# Designing a minibinder against a Pseudoclavibacter DUF305 domain-containing protein

Target sequence: MTTARGFDHDVYAGYLNAHLLASEAGLRAFKSAKATWAGSPHEQTMRLLIAHIAADRRDLASLIDQLGYHESFLKLWLTNAARVAGTFNPVNILRLRRRPSTQLELDTLTGMVRAKLSMWEALIAVQPRDPRLVLSGLRELEARAHTQIELIQSISRDSVEERFLEQDPRAGAGR

Starting binder: STLTPQQTRDKAYFLAAVLLGLADRIEEEHGDDEEARALADGLRNAAADVLDWIQAFKEEHPS

Backbone model:
């Protein structure tokens, strides 16, 4: 027997728009992280990540538009305010001014991409019930997110040796 | 049921990203208003607090 209910479009739209909002912050975070790795062997990897994150954001924005689920700034604020209120803790105002360690920065970027991956996986799971979704496109976005995580982790692995090596002043001076 | 430690961390990273996205949108829409910039800075401070909570959570659940 079929259910009497269709999609809860407000919940679906809110989910996608919260992720679009998060993806805007994610793109800024990757652009900021590029400065950390400027001049290093990892600079080109970071440029590649930025290009992929920007493309993923454009694809999500296009999907939201295709579904007719675009939300105004006011609605984004109202639908996310409870999330802020429920988890807000009194904040030491100076914490944002501290530069995070390189590993903390990479962990944050990884966490943001993992949240995006969870969204693609949720859309893949919903696709049988929503024929507007193109499964092959979602599978590609899922695979790209896995690649992005692997790229960040490769930077983390390669940089571990650099963090633990004692700097030899003579080695630097002899160049 | 109960979230795994990894699921908890993933949700917290998402919350931090949403707070940062709200801050970015406030500055984009109202960036020449001093009170709006202060609100955006407050949201960024809240995001940093969430990131600090994630670090403490990882130390208590090192799986």
């Amino acid at each position: 027997m079929t259910t009497a209910r269709g999609f809860d479009h407000d919940v679906y739209a809110g989910y996608l728009n919260a992720h679009l909002l998060a993806s805007e912050a994610g793109l800024r975070a990757f652009k900021s992280a590029k400065a950390t790795w400027a001049g290093s062997p990892h600079e080109q990897t970071m440029r590649l990540l930025i290009a992929h994150i920007a493309a993923d954001r454009r694809d999500l924005a296009s999907l939201i538009d295709q579904l007719g689920y675009h939300e105004s700034f006011l609605k984004l604020w109202l639908t996310n305010a409870a999330r802020v209120a429920g988890t807000f803790n009194p904040v030491n105002i100076l914490r944002l001014r501290r530069r995070p360690s390189t590993q903390l920065e990479l962990d944050t970027l990884t966490g943001m991409v993992r949240a995006k991956l969870s969204m693609w996986e949720a859309l893949i799971a919903v696709q049988p019930r929503d024929p507007r979704l193109v499964l092959s496109g979602l599978r590609e976005l899922e695979a790209r997110a896995h690649t992005q995580i692997e790229l960040i982790q490769s930077i983390s692995r390669d940089s571990v040796e650099e963090r633990f090596l004692e700097q030899d002043p003579r080695a630097g001076a002899g160049r | 049921s109960t979230l795994t430690p990894q699921q908890t961390r993933d949700k917290a990273y998402f919350l931090a990203a949403v707070l940062l996205g709200l801050a970015d949108r406030i500055e984009e829409e109202h960036g020449d208003d001093e009170e709006a910039r202060a609100l955006a800075d407050g949201l960024r401070n809240a995001a940093a607090d969430v990131l600090d909570w994630i670090q403490a959570f990882k130390e208590e659940h090192p799986s």

Every structure and effect here comes from comparing computer predictions, and none is measured.

## Mutant 1

Is L20E deleterious to binding of the target?

Result: Yes, it is predicted to be deleterious. L20, on the binder's first helix, grazes the target's A25 and M112. With glutamate there, the complex cannot be modelled reliably, perhaps because a charge suits these nonpolar neighbours poorly. The starting design remains the incumbent, the best so far.

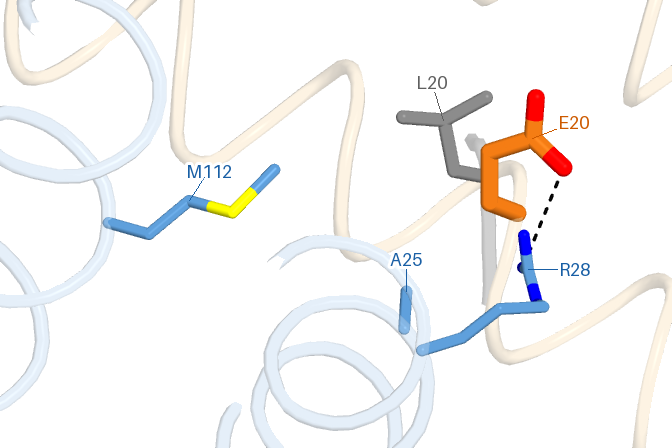
L20E near target A25, R28 and M112, with the old side chain gray, the new one orange and target residues blue. Throughout, dashed lines are the polar contacts of just the one model drawn; the text follows the consensus of the predictions, so the two can differ.

## Mutant 2

Quick check on L51Y: gain, loss, or wash?

Result: A predicted loss. L51, on the binder's second helix, rests against target T108. Tyrosine leaves the binding position uncertain; its rigid ring may fit less well than leucine.

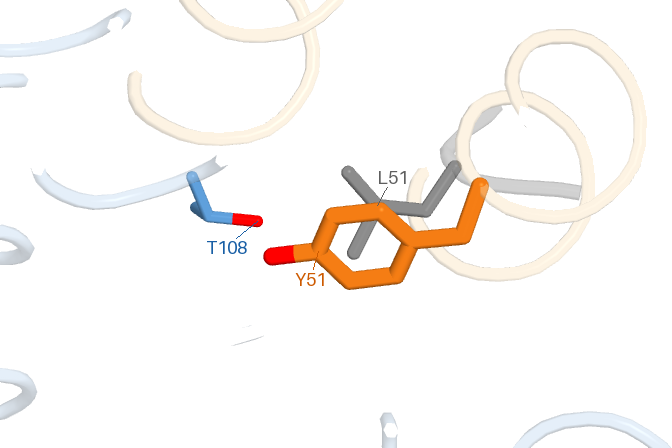
L51Y beside target T108.

## Mutant 3

Would N45D/D49S hurt the binder's grip on the target?

Result: Yes, binding is expected to weaken. On the second helix, N45 meets target L96, while D49 brushes target N89 and R95. Moving the negative charge from 49 to 45 yields no dependable complex, and neither swap can be singled out.

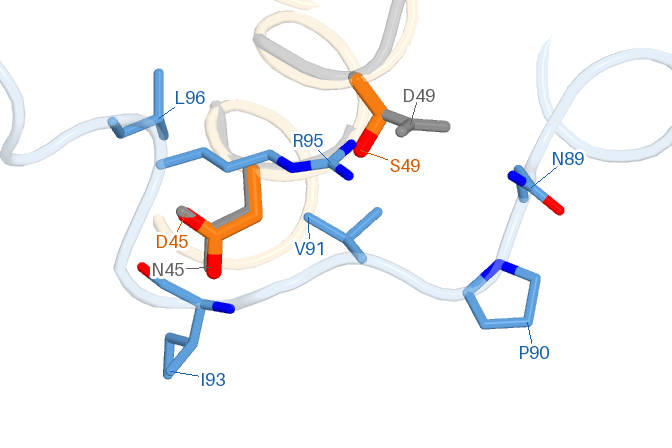
N45D/D49S laid onto the earlier pose, near target N89, R95 and L96.

## Mutant 4

If A16M/D24G were built, would it beat the incumbent at binding the target?

Result: Most likely yes, by a wide predicted margin. On the first helix, A16 has no lasting contact, whereas methionine reaches target T108 and M112. D24G gives up a salt bridge to target R28, which glycine only skims. The new nonpolar packing plausibly outweighs that loss, though the swaps are not separated. This mutant becomes the incumbent.

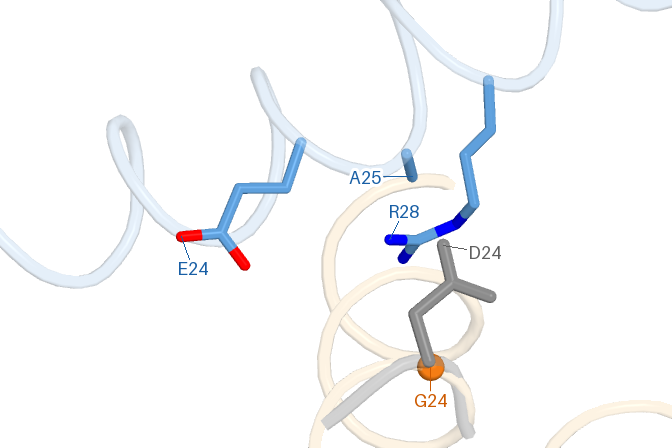
D24G near target E24, A25 and R28.

## Mutant 5

Is A17V/L20E positive, negative, or null for affinity?

Result: Strongly negative, the prediction says. Binder A17 sits against target A22 and M112, and binder L20 lightly touches target A25, R28 and M112. The mutant has no reliable placement. L20E already fared poorly alone, so valine's share is unknown.

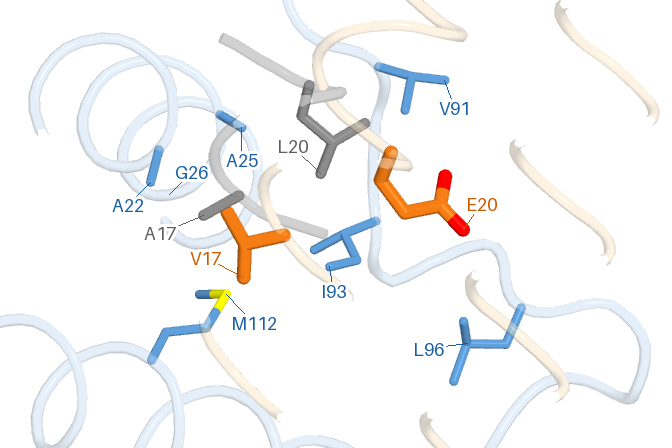
A17V/L20E with target A22, A25 and M112.

## Mutant 6

What is the net effect on binding when the incumbent receives A17M/D49G?

Result: A predicted net gain. M17 keeps alanine's partners, target A22 and M112, and its longer, flexible side chain may fill the space better. G49 drops aspartate's contact with target F88. Elsewhere, binder L43 and N45 pick up target A85 and L96 respectively, while binder E28 nears the like-charged target E24. Credit cannot be divided, and both swaps join the incumbent.

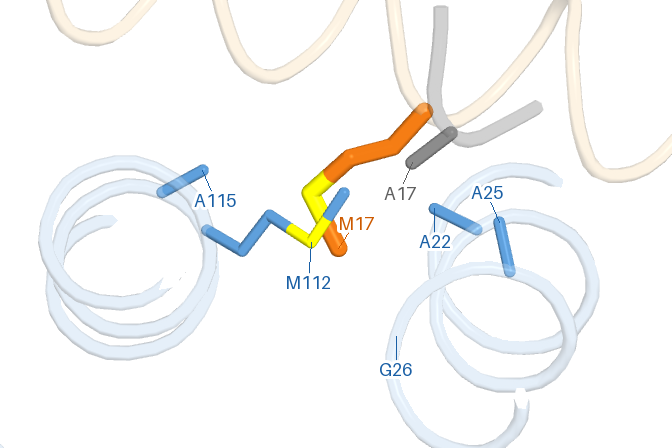
A17M with target A22, M112 and A115.

## Mutant 7

Is D10P/A46I deleterious to binding?

Result: Yes, severely so in the prediction. Binder D10 forms a salt bridge with target R114 and a hydrogen bond with target S118; binder A46 lies against target F88. No trustworthy complex emerges. Proline may distort the first helix, isoleucine may crowd F88, or both.

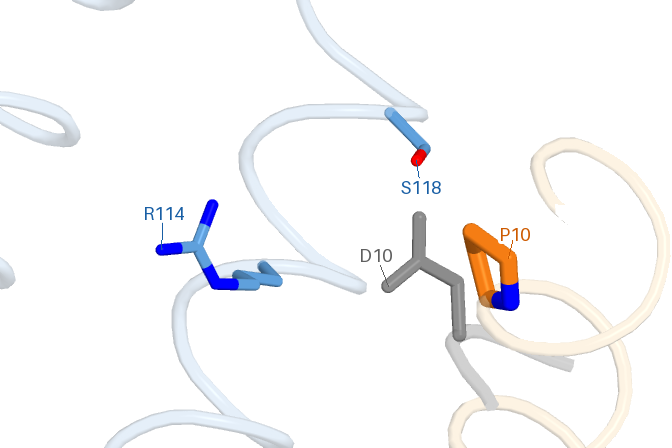
D10P beside target R114 and S118.

## Mutant 8

And A36M: gain, loss, or wash?

Result: A predicted wash. Neither side chain at this second-helix position holds a contact with the target, so the extra bulk appears to have nothing to grip. Binder R25 and L43 lose target L74 and A85 respectively, at no evident cost. The incumbent stays.

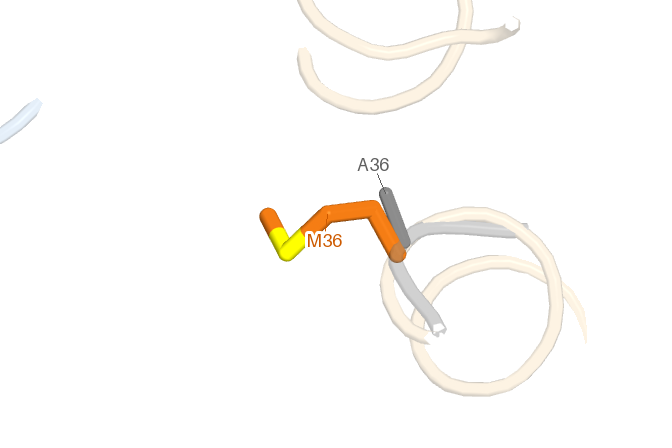
A36M, with the old binder laid onto the new pose and no target residue close enough to draw.

## Mutant 9

Would D10N/N45D loosen the binder's hold?

Result: No, binding is expected to hold steady. Binder N10 still lies against target R114, but without the salt bridge or the hydrogen bond to target S118. Binder position 45 trades target N92 and L96 for I93. Unless the swaps offset each other, D10's polar bonds seem dispensable. Neither swap is kept.

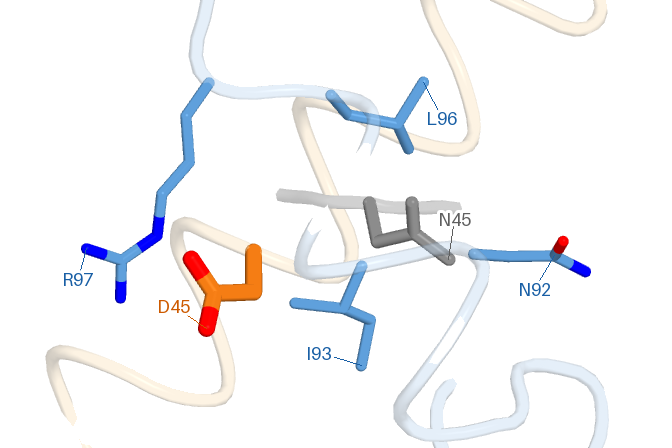
N45D among target N92, I93, L96 and R97.

## Mutant 10

Assuming D10T/F14Q were made, would it outdo the incumbent?

Result: Probably not; it is predicted to fall far short. The binder's F14 ring covers target A18, H19 and A22, and its D10 engages target R114 and S118. The mutant cannot be placed with confidence. Trading the ring for polar glutamine is a plausible cause, but threonine, a poor helix former, may contribute.

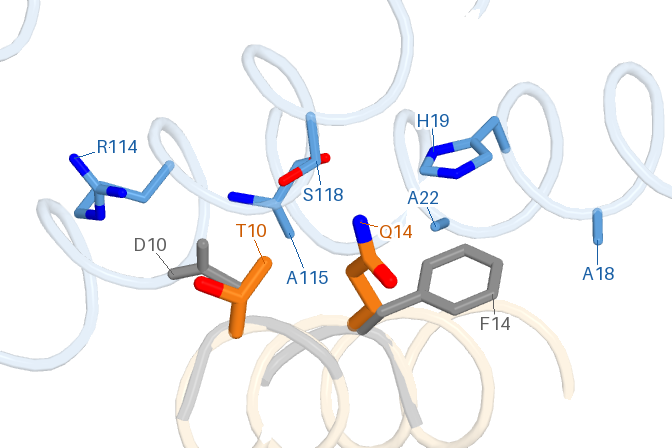
D10T/F14Q laid onto the earlier pose, near target A18, H19, A22, R114 and S118.

## Mutant 11

How does R44I rate for affinity: positive, negative, or null?

Result: Most likely very negative, as computed. On the second helix, R44 only grazes target L96, while isoleucine nestles against target I93 and L96. Binder E27 also gains a salt bridge to target R97. However, binder M16 loses target M112, and binder R25 loses target L74. Local gains may come at the first helix's expense, though the contacts do not fully explain so large a drop.

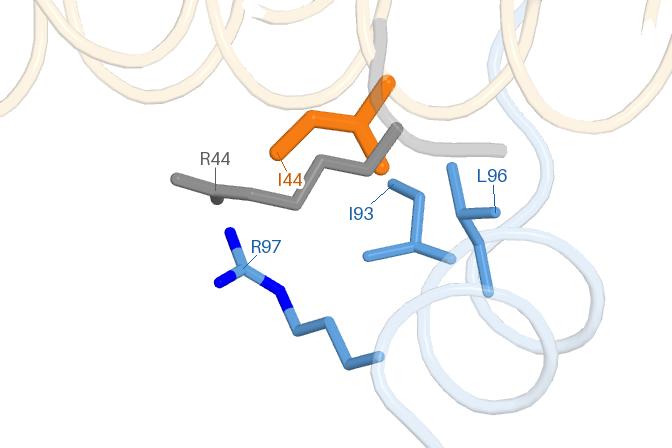
R44I near target I93, L96 and R97.

## Mutant 12

What does M16A/N45D do to binding overall?

Result: A large predicted net loss. Binder M16 spans target T108 and M112, binder N45 meets target N92 and L96, and changing both leaves no credible complex. Since N45D is tolerated in mutant 9, albeit with another partner, shortening methionine is the likelier cause.

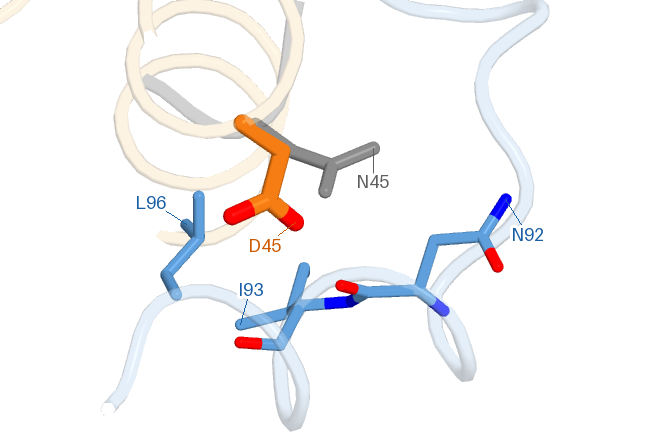
N45D laid onto the earlier pose, near target N92, I93 and L96.

## Mutant 13

Is M16R/L51Y harmful to binding?

Result: Yes, it is predicted to be very harmful. Binder R16 loses target M112 and only brushes T108. Binder Y51 exchanges leucine's packing against target L104 for glancing contact with E105 and T108. The binder shifts, and new contacts with target A115 and A25 do not compensate. Arginine probably suits methionine's nonpolar site poorly, but L51Y is also unfavorable alone.

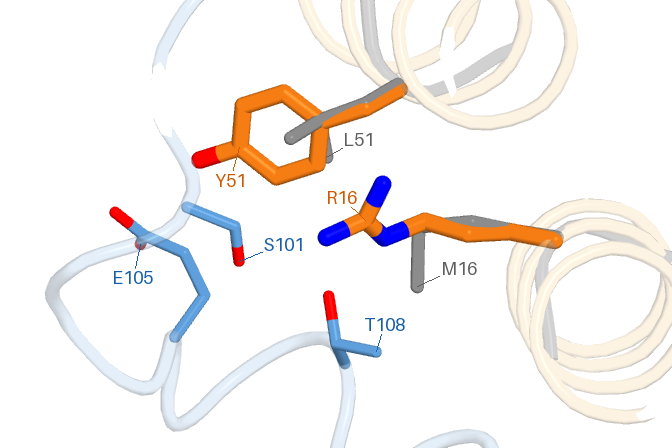
M16R/L51Y, with the old binder laid onto the new pose, near target S101, E105 and T108.

## Mutant 14

Gain, loss, or wash for Y13M?

Result: A heavy predicted loss. Y13, on the first helix, lies over target T108 and G111. With methionine, no binding position is convincing. Glycine's lack of a side chain leaves an open surface that a flat ring probably covers better than a thin chain.

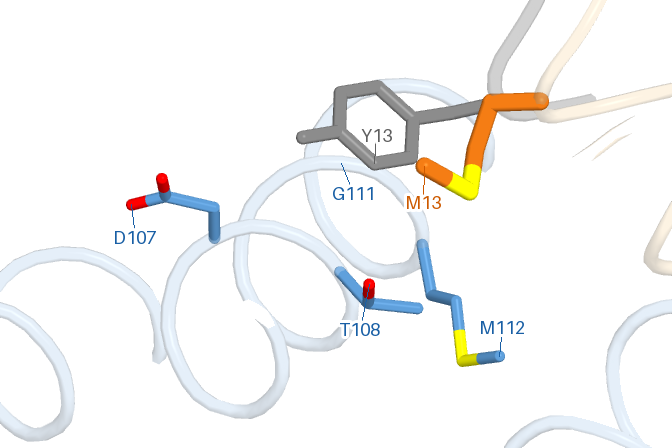
Y13M near target D107, T108, G111 and M112.

## Mutant 15

Would E28K weaken the binder's grip?

Result: No, predicted binding is about the same. Binder E28, on the first helix, sits near the similarly negative target E24. Lysine removes that pairing but finds no stable partner, suggesting the repulsion matters little. The incumbent is unchanged.

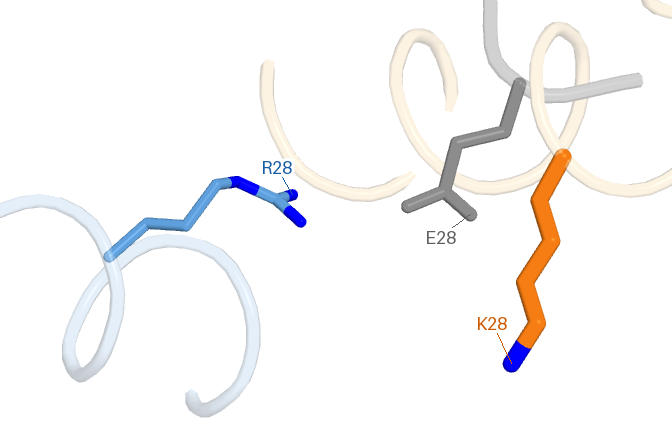
E28K near target R28.

## Mutant 16

Would M17I/G21F, if built, bind better than the incumbent?

Result: Probably not; it is expected to trail badly. Binder M17 contacts target A22 and M112, while binder G21, one turn along, skims target L21, E24 and A25. The model finds no secure arrangement. Phenylalanine may overfill that gap, or branched isoleucine may fit worse than methionine.

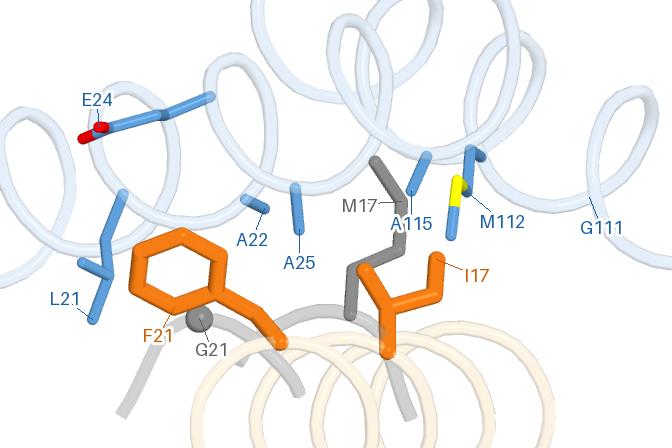
M17I/G21F near target L21, A22, E24, A25 and M112.

## Mutant 17

Rate G21A as positive, negative, or null for affinity.

Result: Most likely positive, by prediction. Where the binder's glycine makes only light contact, alanine settles against target L21. Its methyl group probably fills a small gap, and alanine also favors a helix more than glycine does. The swap enters the incumbent.

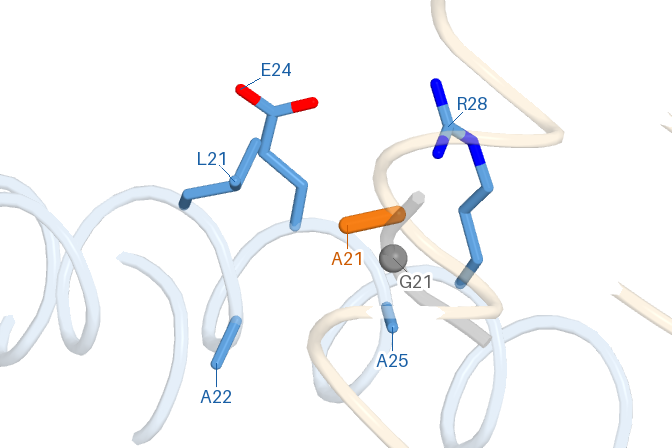
G21A near target L21, E24 and A25.

## Mutant 18

What is the net effect on binding of A21I/L39I?

Result: A steep predicted net loss. Binder A21 touches target L21, and L39, on the second helix, rests on target A81 and A82. With both changed to isoleucine, the placement becomes unreliable. Branching next to the backbone could crowd either site.

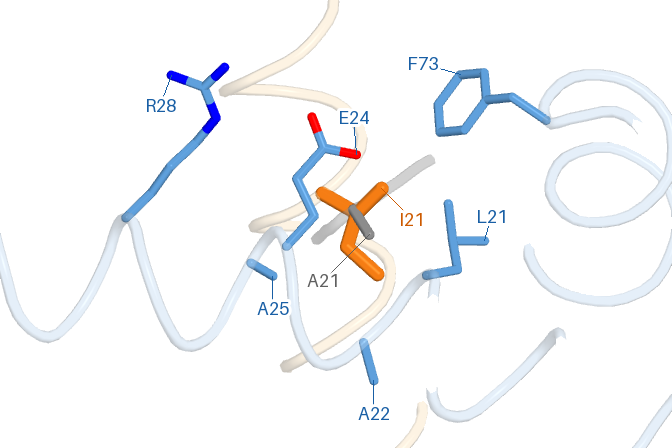
A21I near target L21, E24, A25 and F73.

## Mutant 19

Is Q55D deleterious to binding of the target?

Result: Yes, markedly so in the model. Q55, late in the second helix, leans on target L104, which the shorter, charged aspartate scarcely reaches. Binder L22 and R44 also lose target L78 and L96 respectively, and binder D41 loses its salt bridge to target R97. Glutamine's length and neutrality may help seat the binder.

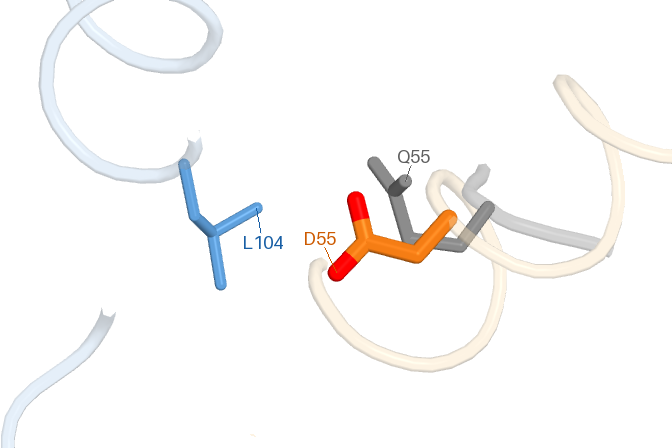
Q55D beside target L104.

## The final design

The best design overall is mutant 17, carrying A16M/A17M/G21A/D24G/D49G. Its interface is confidently modelled, and it is predicted to bind far better than the start.

Final binder: STLTPQQTRDKAYFLMMVLLALAGRIEEEHGDDEEARALADGLRNAAAGVLDWIQAFKEEHPS

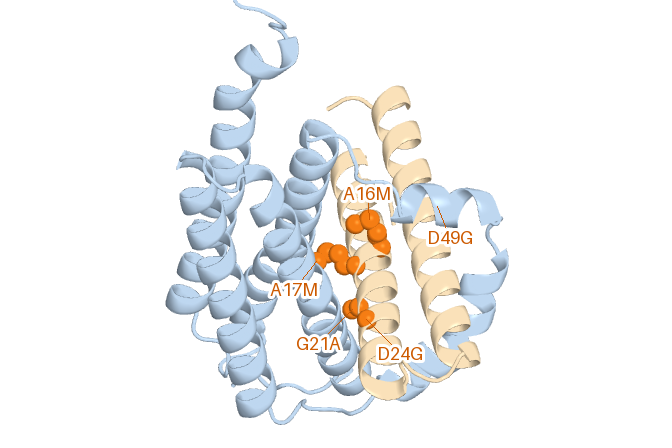
The final complex, with the target pale blue, the binder pale orange and side chains that differ from the start as orange spheres.

## What this target wants

On the binder's first helix, the predictions favor an aromatic ring at 13 over target T108 and G111, and probably another at 14 over target A18, H19 and A22. They favor flexible, nonpolar methionines at 16 and 17 around target M112, although both arrive in paired swaps. Position 20 prefers leucine to glutamate, and 21 suits a small alanine against target L21.

On the second helix, they favor keeping R44 by target L96, L51 and Q55 near target L104, and tentatively L39 and A46 against target A81/A82 and F88 respectively. The final model also has salt bridges from binder R25, D41 and D52 to target E24, R97 and R95, whose individual value is untested.

The predictions argue against charges at 16, 20 or 55, tyrosine at 51 and isoleucine at 44. Large side chains at 21 and proline or threonine at 10 are suspect, but appear only in pairs. Swaps at 28 and 36, which have no packing partner on the target, make little predicted difference.